The target is a putative nucleotidyltransferase substrate binding domain-containing protein from Moraxella. Its site is a long, mostly helical surface of aromatic and aliphatic side chains, interspersed with lysines and arginines. All structures and binding outcomes here are computed predictions, not measurements.

Target sequence: MKIGVDFLHKFWVKKSTKWILKKMGIFPVVHGTRALALKAKISKTNTFERIARLSQMGLIEQQLKLSQDVSEALVYLMNTRLKNGLLALKHNQELAPNHIDTENLSTLERDLLKDALQVVKRFKHHVSSQFNLHYA

Starting binder: MSDEEEARMILRRMARLFEKFLRFIEALQRLLDSAEAGEDVEEEAREVEEEHREVEEELRESEAELSQ

Here is the predicted structure of the unmutated complex.
């Protein structure tokens, strides 16, 4: 059985996977800024103008930094997982097609997944906290 | 729709999207853990596919709603 090796290759090369990773990096910047601009009653609709105004008001720096951290984590995840998945696929096909050798992958890639997970959790917590403040 | 209602809609979509994305990343982590343990990963692979579809669907719904 080679579903694990075939799955890693098919999964990471799918256009929909790349589309999701791209959108997850863009979404917090564009729509997070939009939500803050609406709350601050800023009439500008261009994202860069909204960021500039919110920054002048001291309202966006934490959210923008966390959004950039999410984007960076997603880029590292995609590049590292794709490259290492392809190396693992090639190595396993040469030695034992149905066997996944995870020693060359596991520690670094698990650390990167954990880092990405933590960045996404911090962002989710920030959104929930900032926009649920004074709830009740 | 008021600005406050629109902002709240955006926040709800964002929170839901990131929750589904977290579930997807956690499914990937389980797949890699099972592969590292030398286990059959068929169930974990199916879970990753399901969570991937959930994130894609949520993104499409969010963009459709927010593009108005």
């Amino acid at each position: 059985m080679k579903i694990g090796v075939d799955f890693l290759h098919k999964f990471w090369v799918k256009k929909s996977t790349k589309w999701i990773l791209k959108k997850m990096g863009i979404f917090p910047v564009v729509h997070g800024t939009r939500a803050l601009a609406l709350k601050a009653k800023i009439s500008k609709t261009n994202t860069f103008e909204r960021i500039a105004r919110l920054s002048q008001m001291g309202l966006i720096e934490q959210q923008l930094k966390l959004s950039q951290d999410v984007s960076e984590a997603l880029v590292y995840l995609m590049n590292t997982r794709l490259k290492n998945g392809l190396l693992a696929l090639k190595h396993n096909q040469e030695l034992a097609p149905n066997h996944i050798d995870t020693e060359n992958l596991s520690t670094l890639e698990r650390d990167l997944l954990k880092d990405a997970l933590q960045v996404v959790k911090r962002f989710k917590h920030h959104v929930s906290s900032q926009f649920n403040l004074h709830y009740a | 729709m008021s600005d406050e209602e629109e902002a709240r809609m955006i926040l709800r979509r964002m929170a839901r999207l990131f929750e589904k994305f977290l579930r997807f990343i956690e499914a990937l982590q389980r797949l890699l853990d099972s592969a590292e343990a030398g286990e059959d990963v068929e169930e974990e692979a199916r879970e990753v596919e399901e969570e991937h579809r959930e994130v894609e669907e949520e993104l499409r719904e969010s963009e459709a709603e927010l593009s108005q």

The binder is a 68-residue minibinder with two helices. The first runs along the site, while the second covers the stretch from target Phe7 to Arg34. Mutations always refer to the binder, and each variant is compared with its parent, the best design so far.

## Variant 1: H52A

H52A leaves computed binding about the same. In the second helix, binder His52 lies against target Phe11, Ser16, Thr17 and Ile20 and hydrogen-bonds to Thr17. Alanine keeps only the Phe11 contact. A new salt bridge from binder Glu49 to target Lys14 may offset the loss, or the histidine may contribute little. The parent is kept.

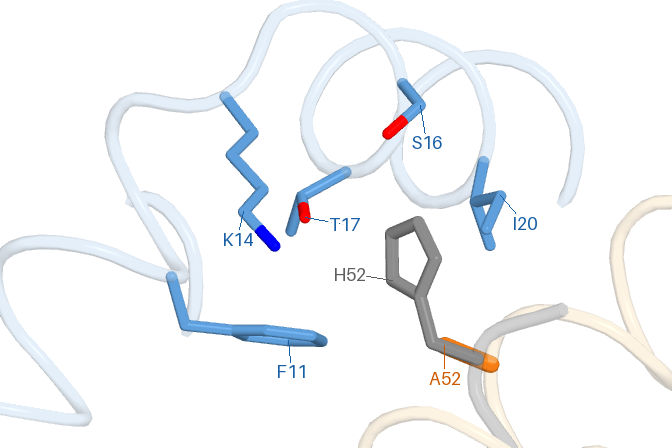
H52A beside target Phe11, Lys14, Ser16, Thr17 and Ile20, with the old side chain gray, the new one orange and target residues blue. The close-ups each come from a single predicted structure, whose polar contacts are dashed; only those that persist from model to model count as bonds in the text.

## Variant 2: D3L

D3L is expected to hurt this parent badly and is dropped. Binder Asp3, at the start of the first helix, rests on target Leu38. With leucine, the binder cannot be placed reliably on the target. The single old contact does not explain so large an effect.

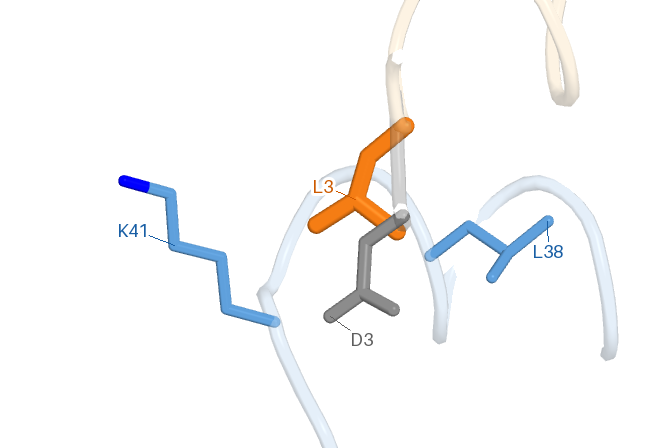
D3L near target Leu38 and Lys41.

## Variant 3: I10K+M14L+L28V+E63Y

I10K+M14L+L28V+E63Y is a far poorer predicted binder, with no dependable model of the complex. In the parent, binder Ile10 meets target His31, Arg34 and Ala35, and binder Met14 sits among target Phe27, His31, Phe123 and Val127. Binder Leu28 grazes target Trp12, while binder Glu63 pairs with target Lys23. Lysine beside Arg34 could be repelled, and tyrosine cannot keep the salt bridge, but no single mutation can be blamed. None is kept.

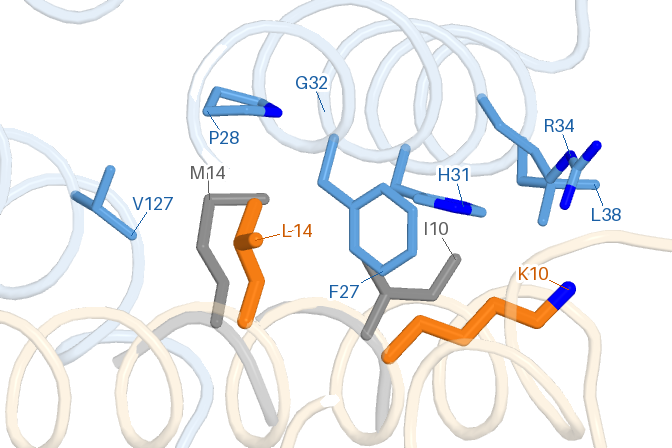
M14L and I10K among target Phe27, His31, Arg34, Leu38 and Val127.

## Variant 4: L31F

With L31F, computed binding goes up. Late in the first helix, binder Leu31 touches only target Phe7, whereas phenylalanine also reaches target Gly4 and Leu8. Glycine leaves room on a helix surface, and the broad ring plausibly fills it while covering the hydrophobic neighbors. This variant becomes the parent.

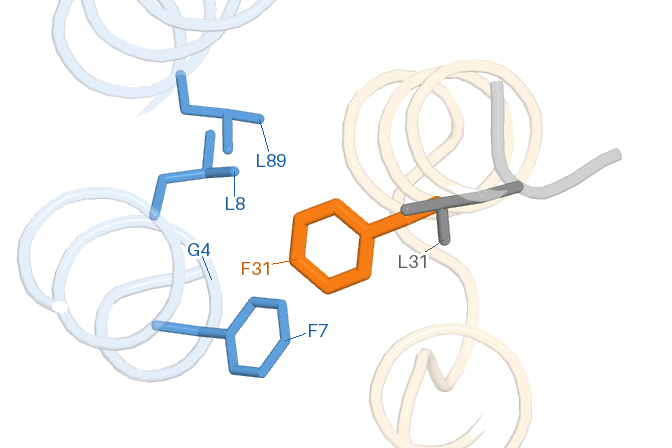
L31F with target Gly4, Phe7, Leu8 and Leu89.

## Variant 5: R12E

R12E sends computed binding sharply down and is discarded. Neither side chain holds a steady target contact at this first-helix position, so direct contacts do not explain the result. Elsewhere, packing rearranges, with binder Phe18 losing target Leu74 and binder Phe21 and Phe24 losing target Met78. The charge reversal may indirectly alter how the helix sits.

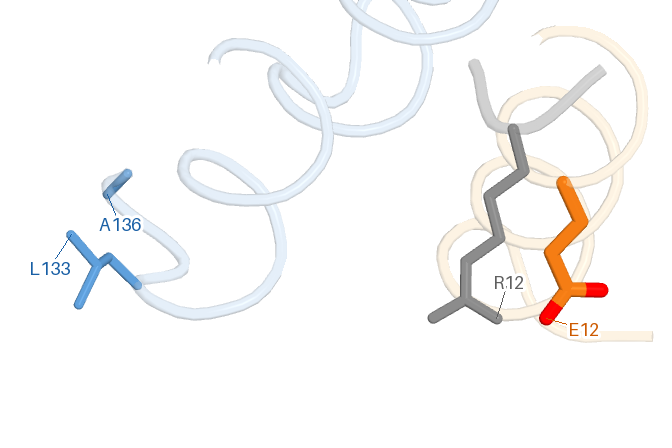
R12E near target Leu133 and Ala136.

## Variant 6: L66D

L66D is expected to hurt greatly. Near the end of the second helix, binder Leu66 lies against target Phe27 and His31, with a backbone hydrogen bond to target Arg34. Aspartate only brushes His31. A short, charged side chain is probably a poor cover for these rings, even with an arginine nearby. Leucine stays.

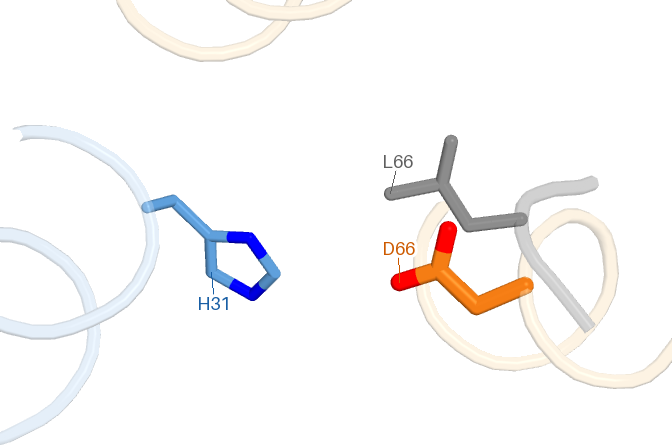
L66D beside target His31, with the old binder laid onto the new pose.

## Variant 7: A7L+I10V+F18R+F31V

For A7L+I10V+F18R+F31V, computed binding falls steeply. Binder Phe18 occupies a largely hydrophobic patch that includes target Met24, Pro28, Val70, Leu74 and Phe123; arginine finds no lasting partner, and the binder shifts. Binder Leu7, Val10 and Val31 retain only target Ala35, His31 and Phe7, respectively. The cost of burying a charge is a plausible cause, though crowding at position 7 and the smaller valines may contribute. The parent stands.

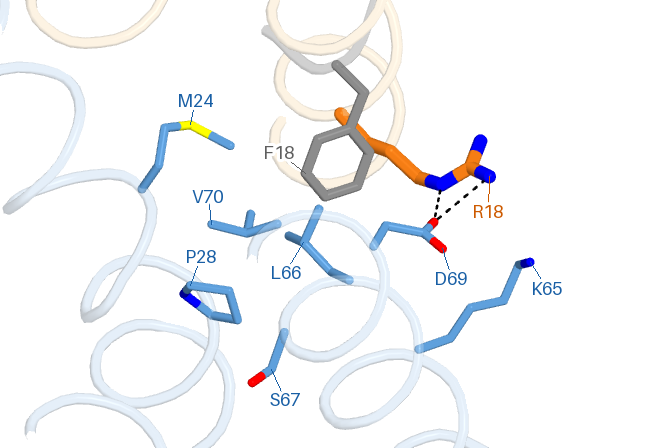
F18R with target Met24, Pro28, Ser67, Asp69 and Val70.

## Variant 8: A15L

A15L gives a better predicted binder. In the first helix, binder Ala15 reaches only target Phe123. Leucine adds target Lys124 and Tyr135, probably burying more nonpolar surface against the rings and the lysine's hydrocarbon stem. A salt bridge also appears between binder Asp3 and target Lys41. A15L joins L31F in the parent.

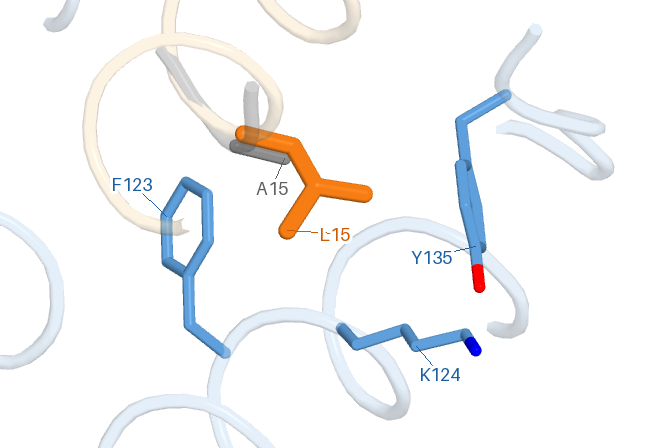
A15L beside target Phe123, Lys124 and Tyr135.

## Variant 9: L15F

L15F lowers computed binding by a wide margin. Binder Leu15 fits against target Phe123, Lys124 and Tyr135, but phenylalanine yields no trustworthy placement of the binder. Taken with the alanine result, this suggests a space that rewards a medium aliphatic side chain and cannot accommodate a rigid ring. Leucine is retained.

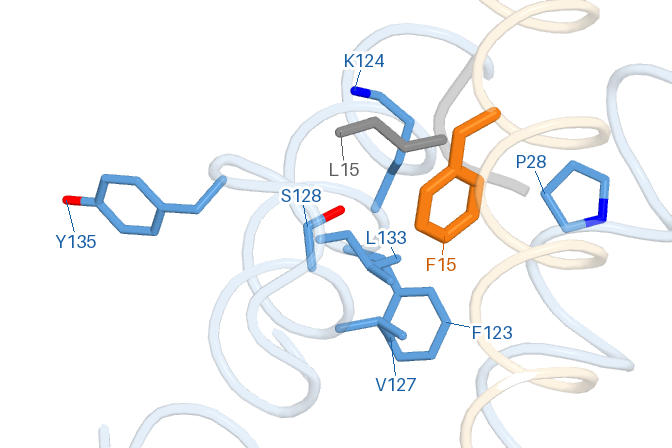
L15F among target Phe123, Lys124, Val127, Leu133 and Tyr135.

## Variant 10: I10E

I10E is a poorer predicted binder and is not kept. Binder Ile10 nestles against target His31, Arg34 and Ala35. Glutamate stays with these residues, hydrogen-bonding to His31 and forming a salt bridge with Arg34. These bonds may not repay the cost of stripping water from a carboxylate and giving up isoleucine's nonpolar bulk.

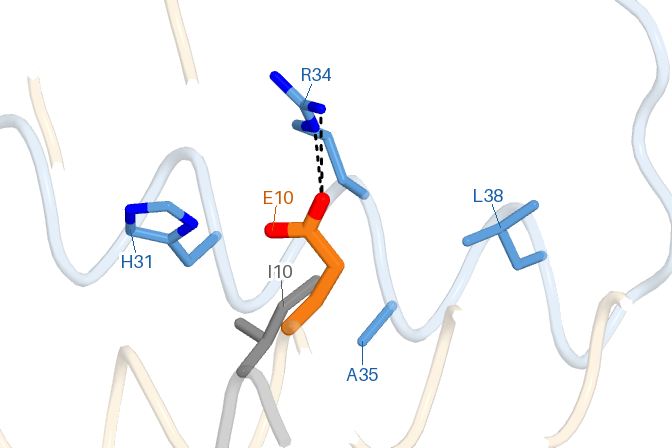
I10E with target His31, Arg34, Ala35 and Leu38.

## Variant 11: M9E+F21H+E26D+H52K

M9E+F21H+E26D+H52K is expected to hurt severely, and its bound arrangement is uncertain. In the parent, binder Met9 has no stable contact and Glu26 only skims the target. Binder Phe21, however, sits among target Ile20, Met24, Leu74 and Met78, where polar histidine would seem a poor fit. Replacing binder His52, the partner of target Thr17, also puts a positive charge near a lysine-rich helix. These effects cannot be separated, and the set is dropped.

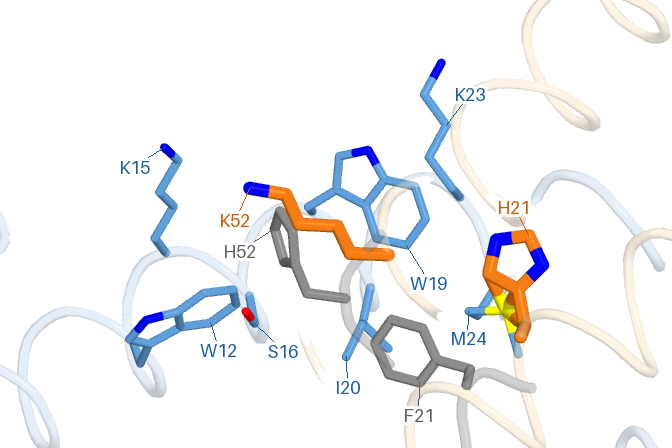
F21H and H52K near target Trp12, Lys15, Trp19, Ile20 and Met24.

## Variant 12: L28I

L28I makes little difference to computed binding. Both isomers touch target Leu82 from the first helix, so the change in branching appears to be tolerated. The parent is unchanged.

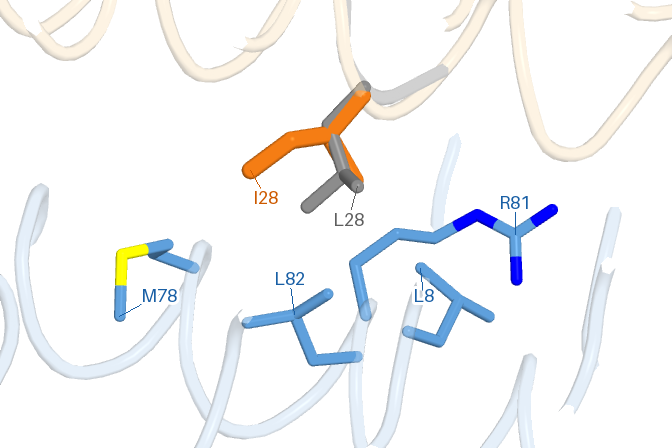
L28I with target Leu8, Met78, Arg81 and Leu82.

## Variant 13: D3Y+Q29Y+L32Y+V55I

D3Y+Q29Y+L32Y+V55I is a much poorer predicted binder and is set aside. Binder Tyr3 touches target Lys41 without the former salt bridge. Binder Tyr29 trades a hydrogen bond to target Arg81 for one to the backbone of target Glu109, and also reaches Arg110 and Leu113. Binder Tyr32 exchanges target Leu8 for Ala88, while binder Ile55 stays on target Ile20. Wider contact does not guarantee a better prediction, and no single cause stands out.

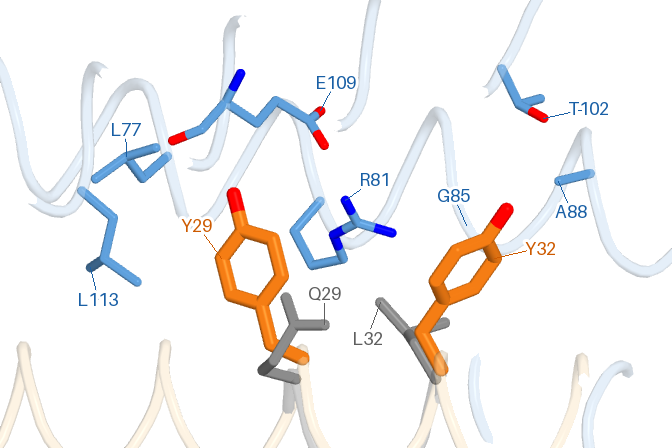
L32Y and Q29Y among target Arg81, Gly85, Ala88, Glu109 and Leu113.

## Variant 14: F18L+L22I+L28M+Q29L

F18L+L22I+L28M+Q29L is expected to help, and all four first-helix mutations pass into the parent. Binder Leu18 gives up the phenylalanine's contacts around target Met24 and Leu74, keeping Phe123 and adding Lys124. Binder Ile22 also leaves target Leu74, holding Leu117 and Val120 and gaining Lys121 and Lys124. Binder position 28 moves from target Leu82 to Trp12 and Leu113. Binder Leu29 replaces a hydrogen bond to target Arg81 with packing against Arg110, Leu113 and Lys114.

Together, the mutations appear to settle the helix against the target's last helix, where leucines and the stems of basic side chains suit aliphatic partners. The credit belongs to the set.

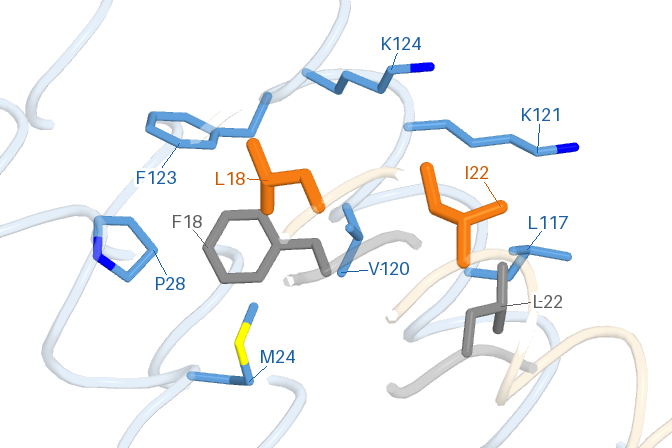
F18L and L22I with target Met24, Leu117, Val120, Lys121, Phe123 and Lys124.

## Variant 15: E36D

Computed binding holds roughly level with E36D. At the end of the first helix, aspartate preserves the hydrogen bond to target Ser106 and the salt bridge to target Arg110, losing only target Met1. The carboxylate seems to serve at either length. The parent keeps glutamate.

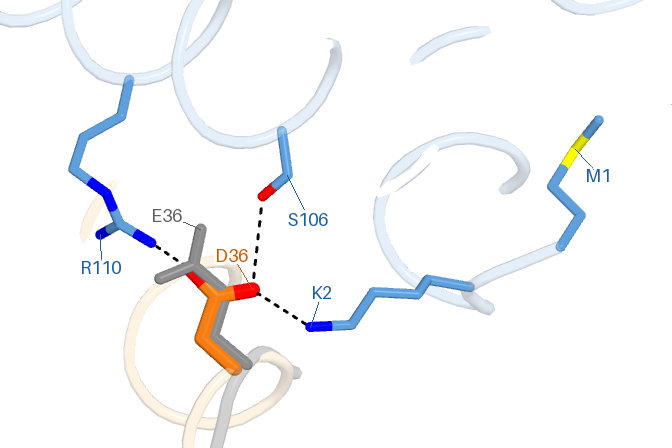
E36D near target Met1, Lys2, Ser106 and Arg110.

## Variant 16: E56D

E56D is expected neither to help nor to hurt. In the second helix, binder Glu56 leans on target Trp19 and Ile20, while the shorter aspartate scarcely reaches them or target Ser16. That packing apparently contributes little. The mutation is not carried forward.

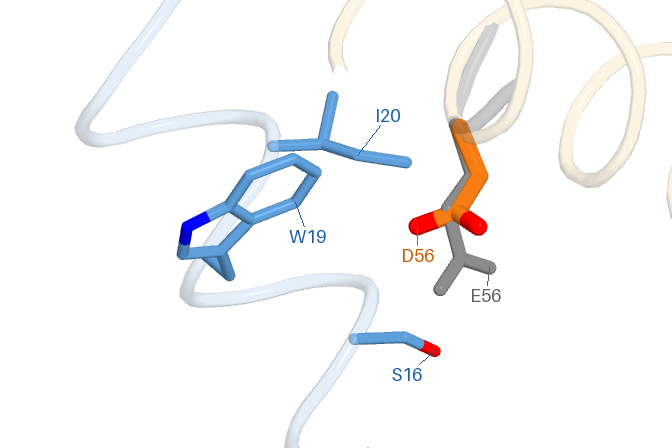
E56D beside target Ser16, Trp19 and Ile20.

## Variant 17: D3L

On the present parent, D3L gives a comparable predicted binder and is not adopted. Leucine rests on target Leu38 just as aspartate does. The same mutation causes a large predicted loss in the starting design, so its effect depends on the background. Better packing elsewhere may now make the placement less sensitive to this end of the helix.

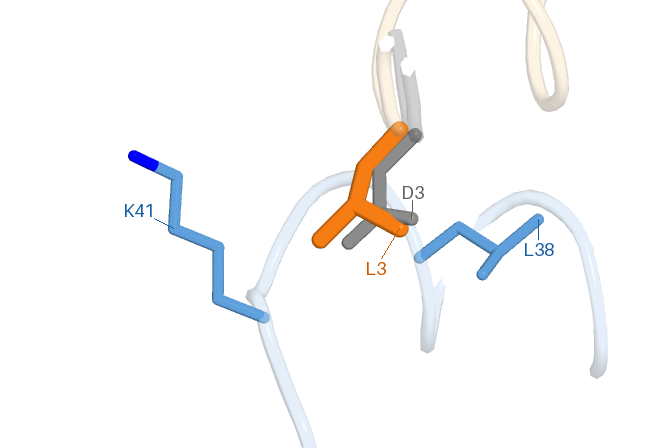
D3L with target Leu38 and Lys41.

## Variant 18: E6A

E6A leaves computed binding essentially unchanged. Early in the first helix, binder Glu6 forms a salt bridge with target Arg34 and touches target Leu38. Alanine loses the bridge and only grazes Leu38. Water may compete well with this ion pair, leaving it little net value. The parent stays.

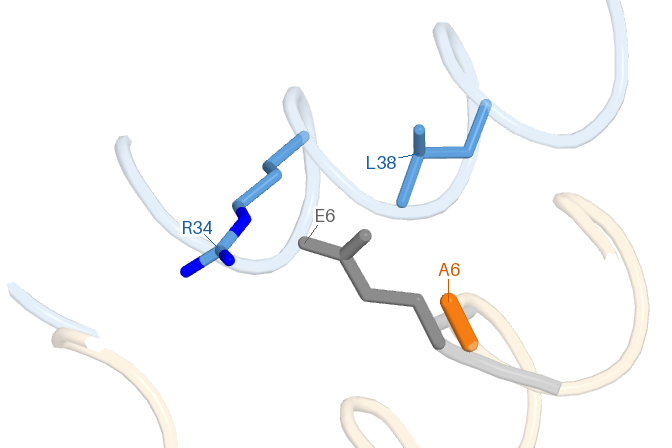
E6A beside target Arg34 and Leu38.

## The resulting design

The best design is variant 14, which carries A15L+F18L+L22I+L28M+Q29L+L31F. It is a far better predicted binder than the start, and its interface is modelled with confidence.

Final sequence: MSDEEEARMILRRMLRLLEKFIRFIEAMLRFLDSAEAGEDVEEEAREVEEEHREVEEELRESEAELSQ

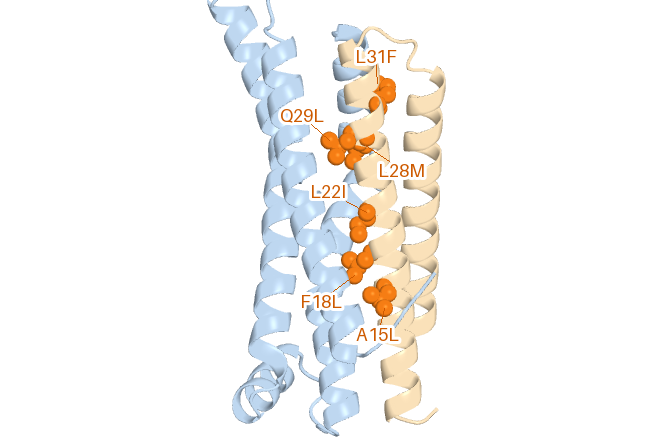
The whole final complex, with the target pale blue, the binder pale orange and side chains that differ from the start as orange spheres.

## What the target wants

The predictions favor a continuous hydrophobic face on the binder's first helix, with side chains sized to each patch. The clearest evidence is for phenylalanine at binder position 31, over target Gly4, Phe7 and Leu8, and leucine at position 15, which ends up against target Val127, Ser128 and Leu133. Binder Leu18, Ile22, Met28 and Leu29 are favored as a group along target Arg110 to Lys124. Binder Ile10 and Leu66 supply nonpolar cover around target His31. Binder Met14 and Phe21 also sit in hydrophobic patches, though neither is tested alone.

There appears to be more freedom at binder positions 6 and 52, which accept alanine, and at 36 and 56, which accept aspartate. The predictions disfavor acidic replacements at binder positions 10, 12 and 66, despite the target's many basic residues, and phenylalanine at 15. Combinations that put charged or polar groups into the hydrophobic face, or add several tyrosines at once, are also expected to hurt.